# Design review: a nanobody against a bacterial toxin

Target, a bacterial toxin: MMAYTLVISPVARDDLKQIYQYGALNWGISRATSYLEHIKEQLWHLTEHPEMGVMRDELLPAMRSLSVDSHVVFYRLQELQVQIVRVLHARQDPQLHIK

Starting nanobody, numbered sequentially along the chain: EVQLLESGGGLVQPGGSLRLSCAASGFTFSDYAMSWVRQAPGKGPEWVSGINRSGSRTYYADSVQGRFTISRDNSKNTLYLQMNSLRAEDTAVYYCARISVLADPFGGSLEDIDSRGQGTLVTVSS

Modelled complex:
Amino acid sequence: MMAYTLVISPVARDDLKQIYQYGALNWGISRATSYLEHIKEQLWHLTEHPEMGVMRDELLPAMRSLSVDSHVVFYRLQELQVQIVRVLHARQDPQLHIK
Amino acid sequence: EVQLLESGGGLVQPGGSLRLSCAASGFTFSDYAMSWVRQAPGKGPEWVSGINRSGSRTYYADSVQGRFTISRDNSKNTLYLQMNSLRAEDTAVYYCARISVLADPFGGSLEDIDSRGQGTLVTVSS
Repeated sequence: MMAYTLVISPVARDDLKQIYQYGALNWGISRATSYLEHIKEQLWHLTEHPEMGVMRDELLPAMRSLSVDSHVVFYRLQELQVQIVRVLHARQDPQLHIK
Repeated sequence: EVQLLESGGGLVQPGGSLRLSCAASGFTFSDYAMSWVRQAPGKGPEWVSGINRSGSRTYYADSVQGRFTISRDNSKNTLYLQMNSLRAEDTAVYYCARISVLADPFGGSLEDIDSRGQGTLVTVSS
């Protein structure tokens, strides 16, 4: 059985919190809740299909990215883990934020 | 205002079954992951089970795995817990609980709960 576990870094947790807080302030709680839950569903989906994201070795070894609405999930596959490194807005430059 | 109303508790013999229901209102039920928590007399609360917003993923405490089944019907704003093979140690007040949007997708902690109901008593006794 190839079971990947999900590991969300402290920085990525902060990213998710900031996404929710921004959405709650600007769109209201209902839309922000639905938006963040959709991102979380995609994080879960990566544990079942860990290689579905685009390879991003130019950023860091074993790095991949997956677009979710207006955000991009940056993750690594190591030790049978989907390690969520960052969740950035699609307009942000990942080279400035992943280091 | 978030309202969660549990029902279906009662007295049952060991090995018996019960089905708990929770009627939800005051929020968009289909946007939230949900959980069951129980508290035995004189004990602290214990997380029992969780379910994601669509119902496609379910989670269980080791103590109930294989005996309890969580489910939901988003068209009726209702959460369920089917409890089979009941044991004396399952005696508790059972609470329907809403999981915080900030909880991890694999949540399984009491700290992930942001709202709960008044509870329904399950007594398992011969």

All complexes here are modelled, so structures and binding outcomes alike are predictions, not measurements.

## Design 1: Leu102→Phe + Ala103→Gln

If Leu102→Phe + Ala103→Gln is engineered into the binder's CDR3, the target is predicted to find it a far looser partner. In the starting binder, Leu102 rests against target Lys17 and Tyr20, and Ala103 makes a backbone hydrogen bond to target Lys40. The variant cannot be placed reliably on the target. The larger side chains may crowd the loop, but neither can be blamed alone. The starting sequence remains the working design.

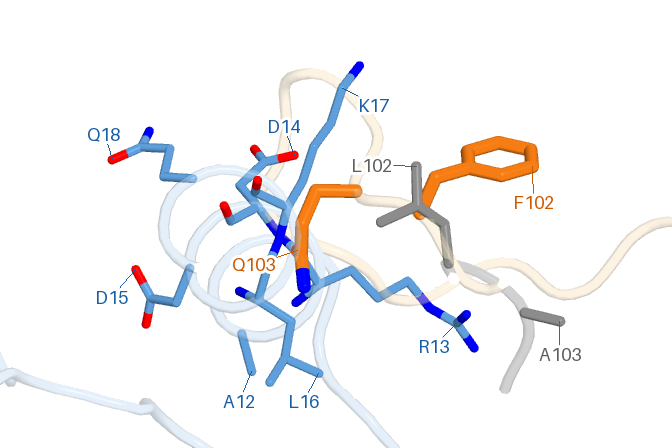
Leu102→Phe + Ala103→Gln is overlaid on the earlier pose, with old side chains gray, new ones orange and target residues, including Arg13, Leu16 and Lys17, blue. Dashes in these pictures mark polar contacts in a single prediction; some don't hold up in repeat predictions, and the text doesn't count them.

## Design 2: Ala103→Gly

Should Ala103→Gly be adopted, the target is expected to be held far more weakly. Again, no dependable bound arrangement emerges. Glycine could in principle keep the backbone bond to target Lys40, so the alanine methyl may matter because it helps shape the loop.

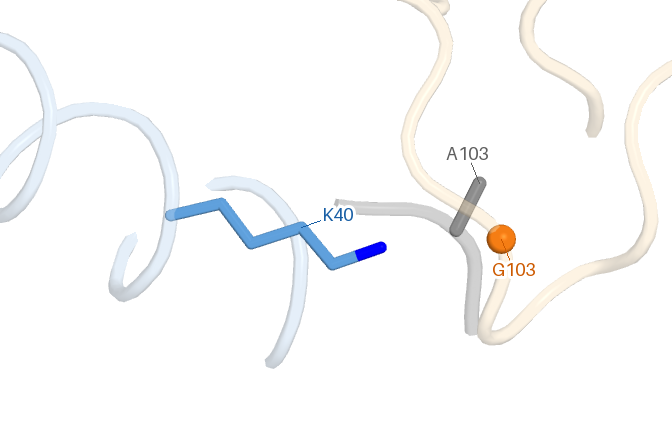
Ala103→Gly is shown with target Lys40.

## Design 3: Asp31→Ile

Predicted binding after Asp31→Ile is improved. In CDR1, the aspartate only grazes target Ser30, Thr33, Ser34 and Glu37, whereas isoleucine settles against Ser30 and Thr33. The gain plausibly comes from better packing along this helix, from removing a negative charge near target Glu37, or both. This becomes the working design.

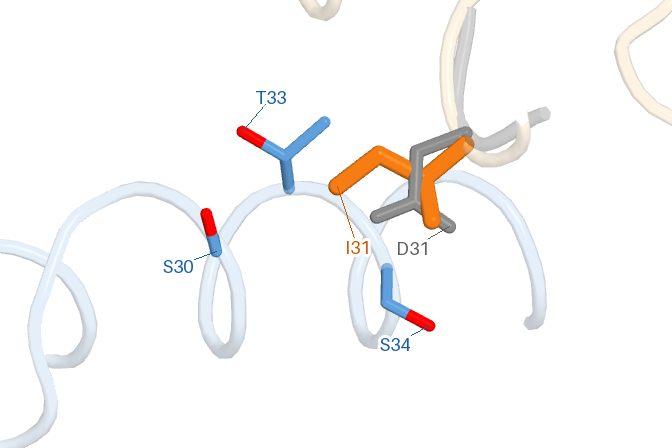
Asp31→Ile is shown with target Ser30, Thr33 and Ser34.

## Design 4: Asp104→Phe

The computed affinity for Asp104→Phe is an improvement over the working design. This CDR3 position gives up a salt bridge with target Arg13. In exchange, phenylalanine lies against target Ile8, Arg13, Leu16, Leu36 and Lys40, and makes a backbone hydrogen bond to Arg13. The site appears largely hydrophobic, with the long stems of its charged residues contributing to the lining.

Elsewhere, binder Arg53 gains a hydrogen bond to the backbone of target Ser34, while binder Pro105 loses its packing against target Leu6 and Lys40. Phe104 is carried forward with Ile31.

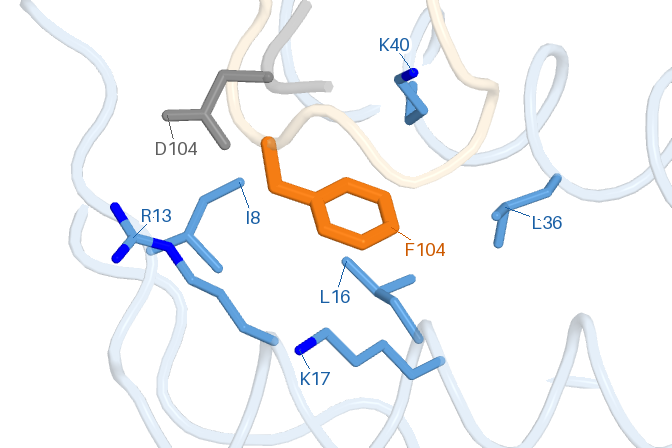
Asp104→Phe is shown with target Ile8, Arg13, Leu16, Leu36 and Lys40.

## Design 5: Phe104→Tyr

Variant Phe104→Tyr has lower predicted affinity than the working design. Tyrosine keeps the backbone bond to target Arg13 and still meets Ile8, Leu16 and Lys40, but no longer fits against Arg13 or Leu36. Its hydroxyl is probably awkward in these nonpolar surroundings and shifts the ring. Phe104 stays.

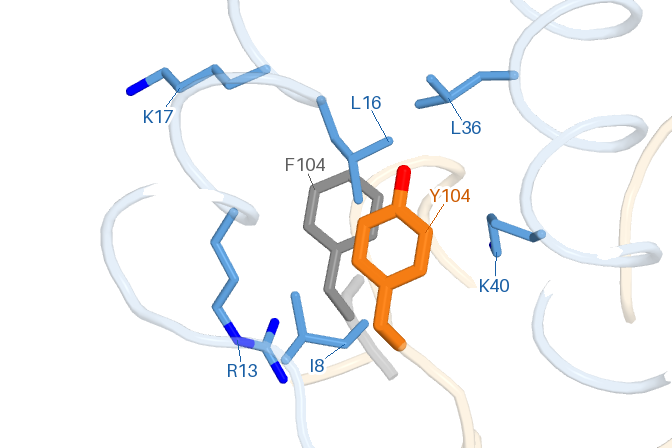
Phe104→Tyr is shown with target Ile8, Arg13, Leu16, Leu36 and Lys40.

## Design 6: Ile31→Leu

If Ile31→Leu is built into the binder, the target is predicted to find it an essentially unchanged partner. In the working design, Ile31 touches target Ser30, Thr33 and Ser34. Leucine keeps only the serines, and binder Arg53 loses its bond to the target Ser34 backbone. The position seems to tolerate either aliphatic shape, and Ile31 is retained.

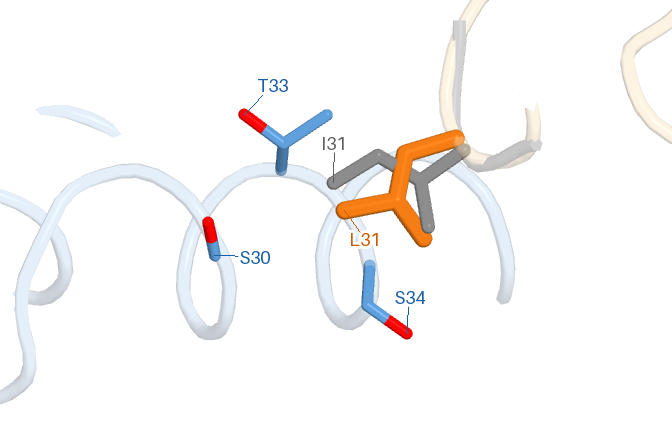
Ile31→Leu is shown with target Ser30, Thr33 and Ser34.

## Design 7: Arg53→Thr + Arg57→Lys

Should Arg53→Thr + Arg57→Lys be adopted in CDR2, the target is expected to be held far more weakly. Thr53 still meets target Glu37, but lacks arginine's salt bridge to Glu41 and its hydrogen bonds to Ser34. Lys57 preserves a salt bridge with target Glu48 but loses contact with Trp44. Threonine's short reach and lack of charge are plausible causes, although the pair does not separate the two effects. Neither mutation is kept.

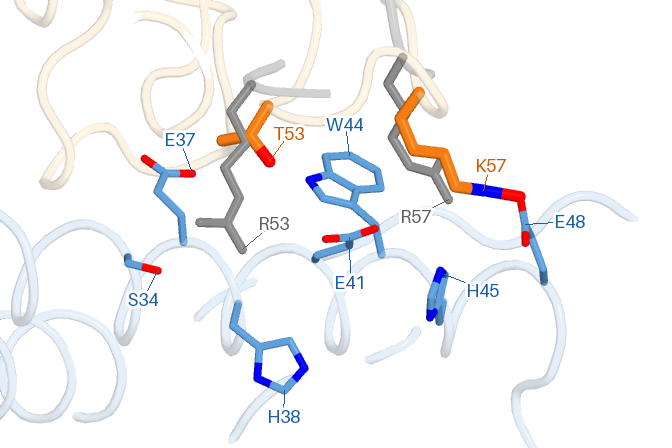
Arg53→Thr + Arg57→Lys is shown with target Ser34, Glu37, Glu41, Trp44 and Glu48.

## Design 8: Arg57→Ile + Tyr59→His

Modelled binding after Arg57→Ile + Tyr59→His is improved. Ile57 forfeits the salt bridge to target Glu48 but lies against Glu41 as well as Trp44. Also in CDR2, His59 sits against target Trp44, which the tyrosine only brushed.

CDR3 contacts change too. Binder Pro105 regains target Leu6 and adds a backbone hydrogen bond to Lys40, and binder Phe106 reaches target Glu41. Hydrogen bonds from binder Arg53 to target Ser34 and from binder Phe104 to target Arg13 disappear. Closer packing around the tryptophan may outweigh these losses, though neither mutation can be credited alone. Both enter the working design.

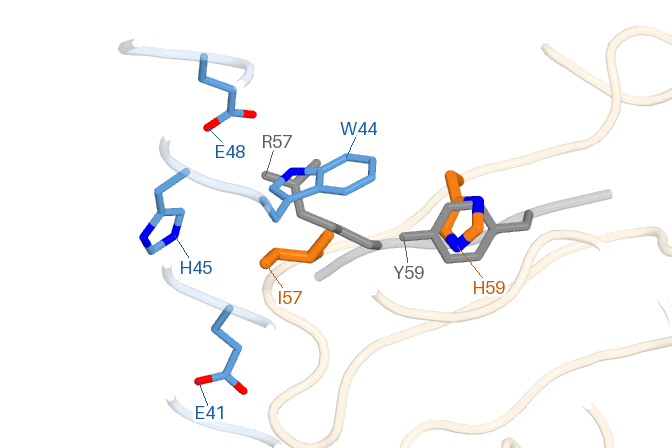
Arg57→Ile + Tyr59→His is shown with target Glu41, Trp44, His45 and Glu48.

## Design 9: Phe104→Ile

The computed affinity for Phe104→Ile marks a decline from the working design. Where the ring spans target Ile8, Arg13, Leu16, Leu36 and Lys40, isoleucine rests only against Leu16, with a backbone bond to Arg13. Among other shifts, binder Pro105 picks up target Ile8 but loses Trp44 and its bond to Lys40. A shorter, branched side chain probably underfills the site, and Phe104 stays.

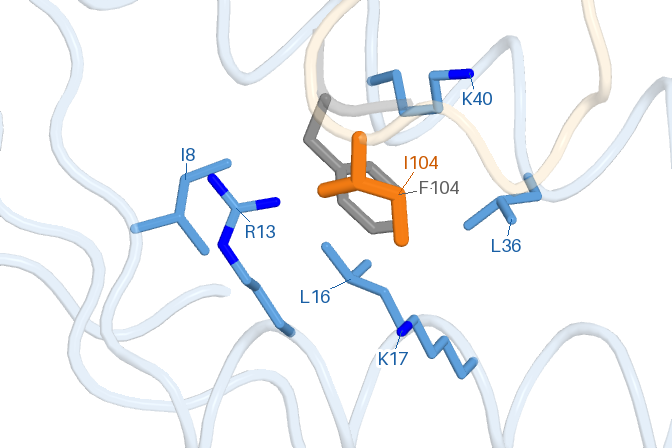
Phe104→Ile is shown with target Ile8, Arg13, Leu16, Leu36 and Lys40.

## Design 10: Tyr32→Glu

If Tyr32→Glu is engineered into CDR1, the target is predicted to find the binder a much looser partner. Tyrosine leans on target Thr33, which glutamate hardly reaches. That loss alone seems small for so large a drop. The ring may also support the binder's loops, or a negative charge may be unwelcome near this partly acidic helix. Tyr32 is retained.

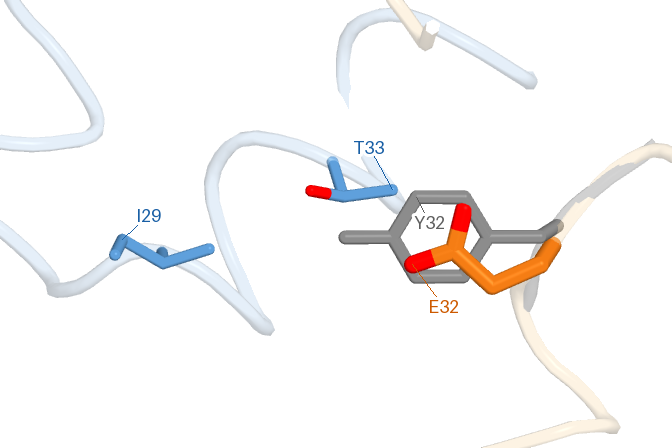
Tyr32→Glu is shown with target Ile29 and Thr33.

## Design 11: Arg53→Asn

Should Arg53→Asn be adopted, the target is expected to be held more weakly. Asparagine loses the salt bridge to target Glu41 and only skims Glu37. Binder Ser56 replaces Asn52 as a hydrogen-bond partner of target Glu41, and binder Pro105 and Phe106 lose contacts with target Lys40. This single mutation supports the inference that a long, positive side chain suits these glutamates, and Arg53 stays.

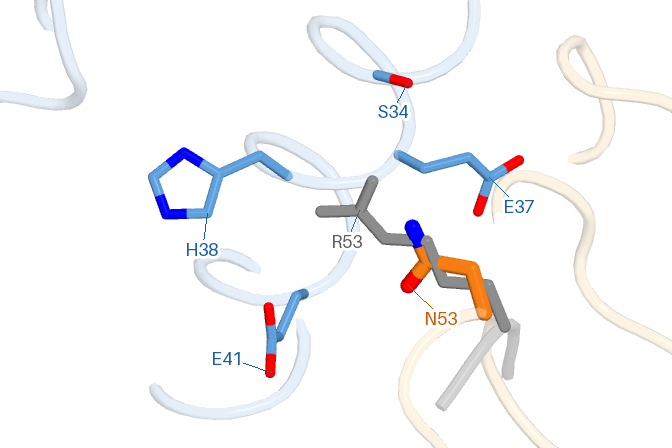
Arg53→Asn is shown with target Ser34, Glu37, His38 and Glu41.

## Design 12: Val101→Ile

Predicted binding after Val101→Ile is greatly reduced. In CDR3, valine nestles among target Tyr20, Thr33, Leu36 and Glu37. Isoleucine keeps Tyr20, Thr33 and the backbone bond to target Lys40, but loses Leu36 and Glu37, while binder Leu102 comes away from target Lys17. Renewed hydrogen bonds from binder Arg53 to target Ser34 do not compensate. The site seems too snug for even one extra carbon, and Val101 is kept.

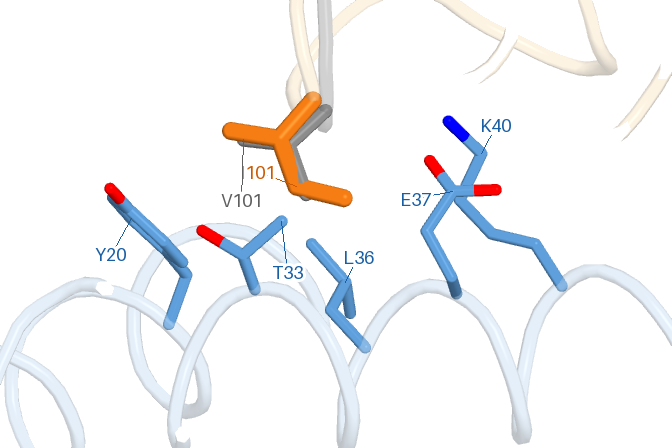
Val101→Ile is shown with target Tyr20, Thr33, Leu36, Glu37 and Lys40.

## Design 13: Ala103→Asp

The computed affinity for Ala103→Asp shows a steep decline from the working design. Aspartate loses the backbone bond to target Lys40 and forms no salt bridge in its place. Binder Pro105 also loses its bond to that lysine and its contact with target Trp44. The added charge and bulk may distort the loop, and Ala103 stays.

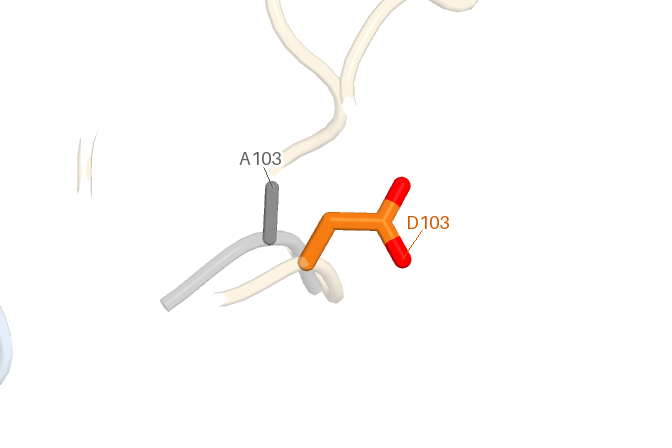
Ala103→Asp is shown with no target residue near enough to be drawn.

## Design 14: Pro105→Asn

Variant Pro105→Asn has a predicted affinity similar to that of the working design. This CDR3 proline touches target Leu6 and Trp44 and makes a backbone bond to Lys40, whereas asparagine makes no lasting target contact. Binder Arg53 regains its bond to the target Ser34 backbone. The contacts do not readily explain the tie, which suggests that proline's contribution is modest. The working design keeps Pro105.

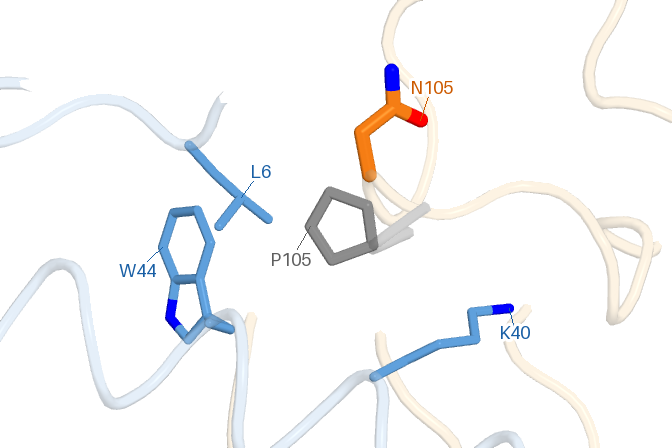
Pro105→Asn is shown with target Leu6, Lys40 and Trp44.

## Design 15: Ala103→Val

If Ala103→Val is built into the binder, the target is predicted to find it a looser partner. Valine preserves its own backbone bond to target Lys40, while binder Pro105 loses its bond to the same residue. Design 14 tolerates that loss, so the contacts explain little. Taken with glycine and aspartate, valine suggests that alanine best supports the loop's bound shape. Ala103 is retained.

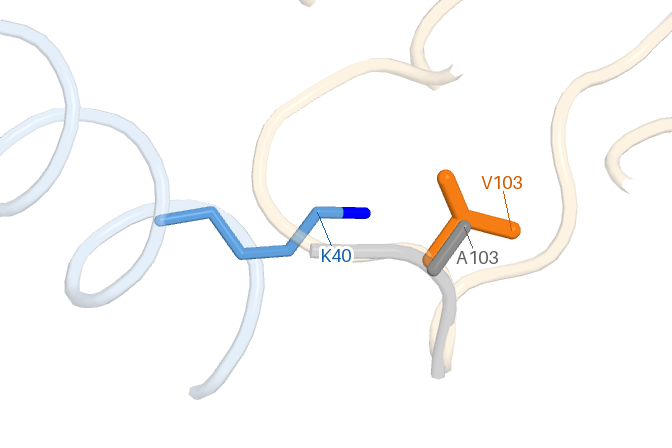
Ala103→Val is shown with target Lys40.

## Design 16: Tyr32→Phe

Should Tyr32→Phe be adopted, the target is expected to be held about equally tightly. Both rings rest on target Thr33. Set beside the glutamate result, this implies that the ring matters and the hydroxyl is dispensable. The working design keeps Tyr32.

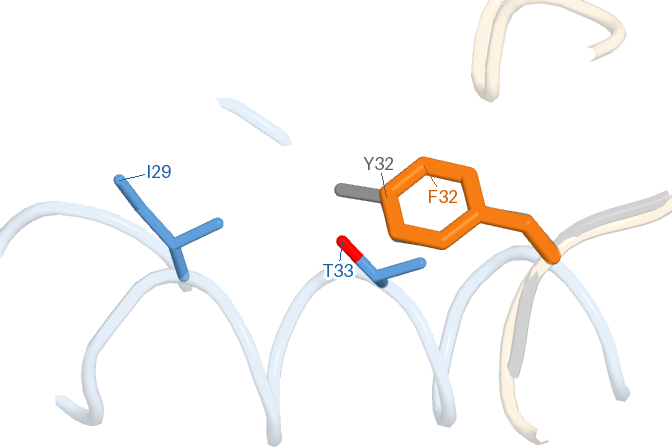
Tyr32→Phe is shown with target Ile29 and Thr33.

## Design 17: Phe104→Leu

Modelled binding after Phe104→Leu is reduced. Leucine contacts target Arg13, Leu16 and Lys40 and adds a backbone bond to Arg13, but falls short of Ile8 and Leu36. Binder Ile57 also loses target Glu41, and binder Pro105 loses its bond to target Lys40. As with isoleucine, hydrophobicity without the ring's reach appears insufficient. Phe104 stays.

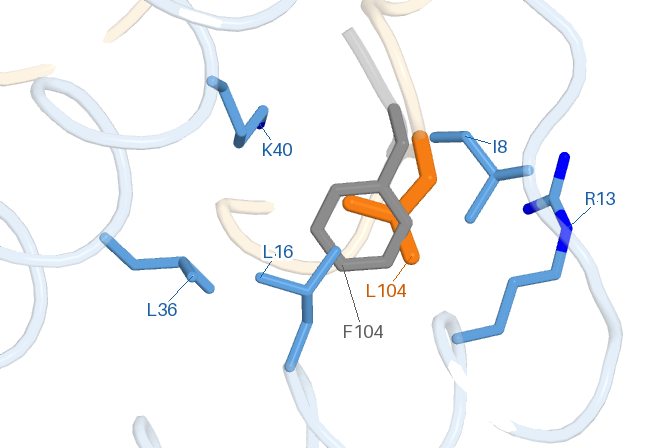
Phe104→Leu is shown with target Ile8, Arg13, Leu16, Leu36 and Lys40.

## The best design and what the target favors

Design 8 ranks best overall, carrying Asp31→Ile + Arg57→Ile + Tyr59→His + Asp104→Phe. It is predicted to bind far better than the starting nanobody, with moderate confidence in the modelled interface.

Final sequence: EVQLLESGGGLVQPGGSLRLSCAASGFTFSIYAMSWVRQAPGKGPEWVSGINRSGSITHYADSVQGRFTISRDNSKNTLYLQMNSLRAEDTAVYYCARISVLAFPFGGSLEDIDSRGQGTLVTVSS

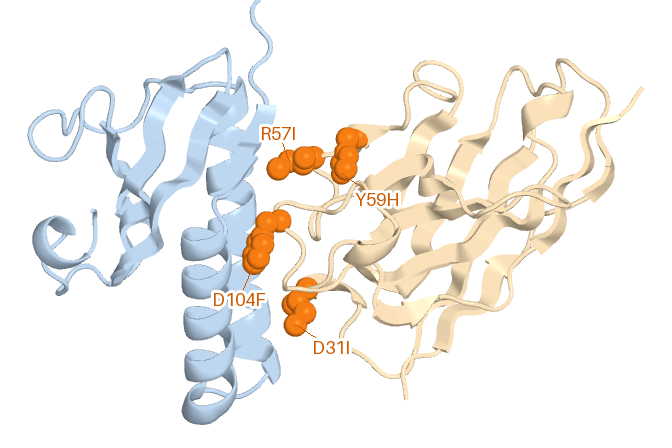
The final complex shows the target in pale blue and the binder in pale orange, with side chains that differ from the start as orange spheres.

The predictions favor a closely fitted CDR3. Binder position 104 does best with phenylalanine, spanning target Ile8, Leu16 and Leu36, ahead of tyrosine, isoleucine, leucine or a salt-bridging aspartate. Position 101 favors compact valine among target Tyr20, Thr33, Leu36 and Glu37. Position 103 favors alanine, within a stretch of backbone that hydrogen-bonds to target Lys40. Extra bulk at 101 or 103 is best avoided, as is glycine or a negative charge at 103. Position 105 tolerates asparagine.

In CDR2, the predictions favor keeping long, positive Arg53 against target Glu37 and Glu41 over a short neutral residue, with Ile57 and His59 together covering target Trp44. In CDR1, they favor isoleucine or leucine at 31 beside target Ser30 and an aromatic ring at 32 against target Thr33, with acidic side chains avoided at both positions.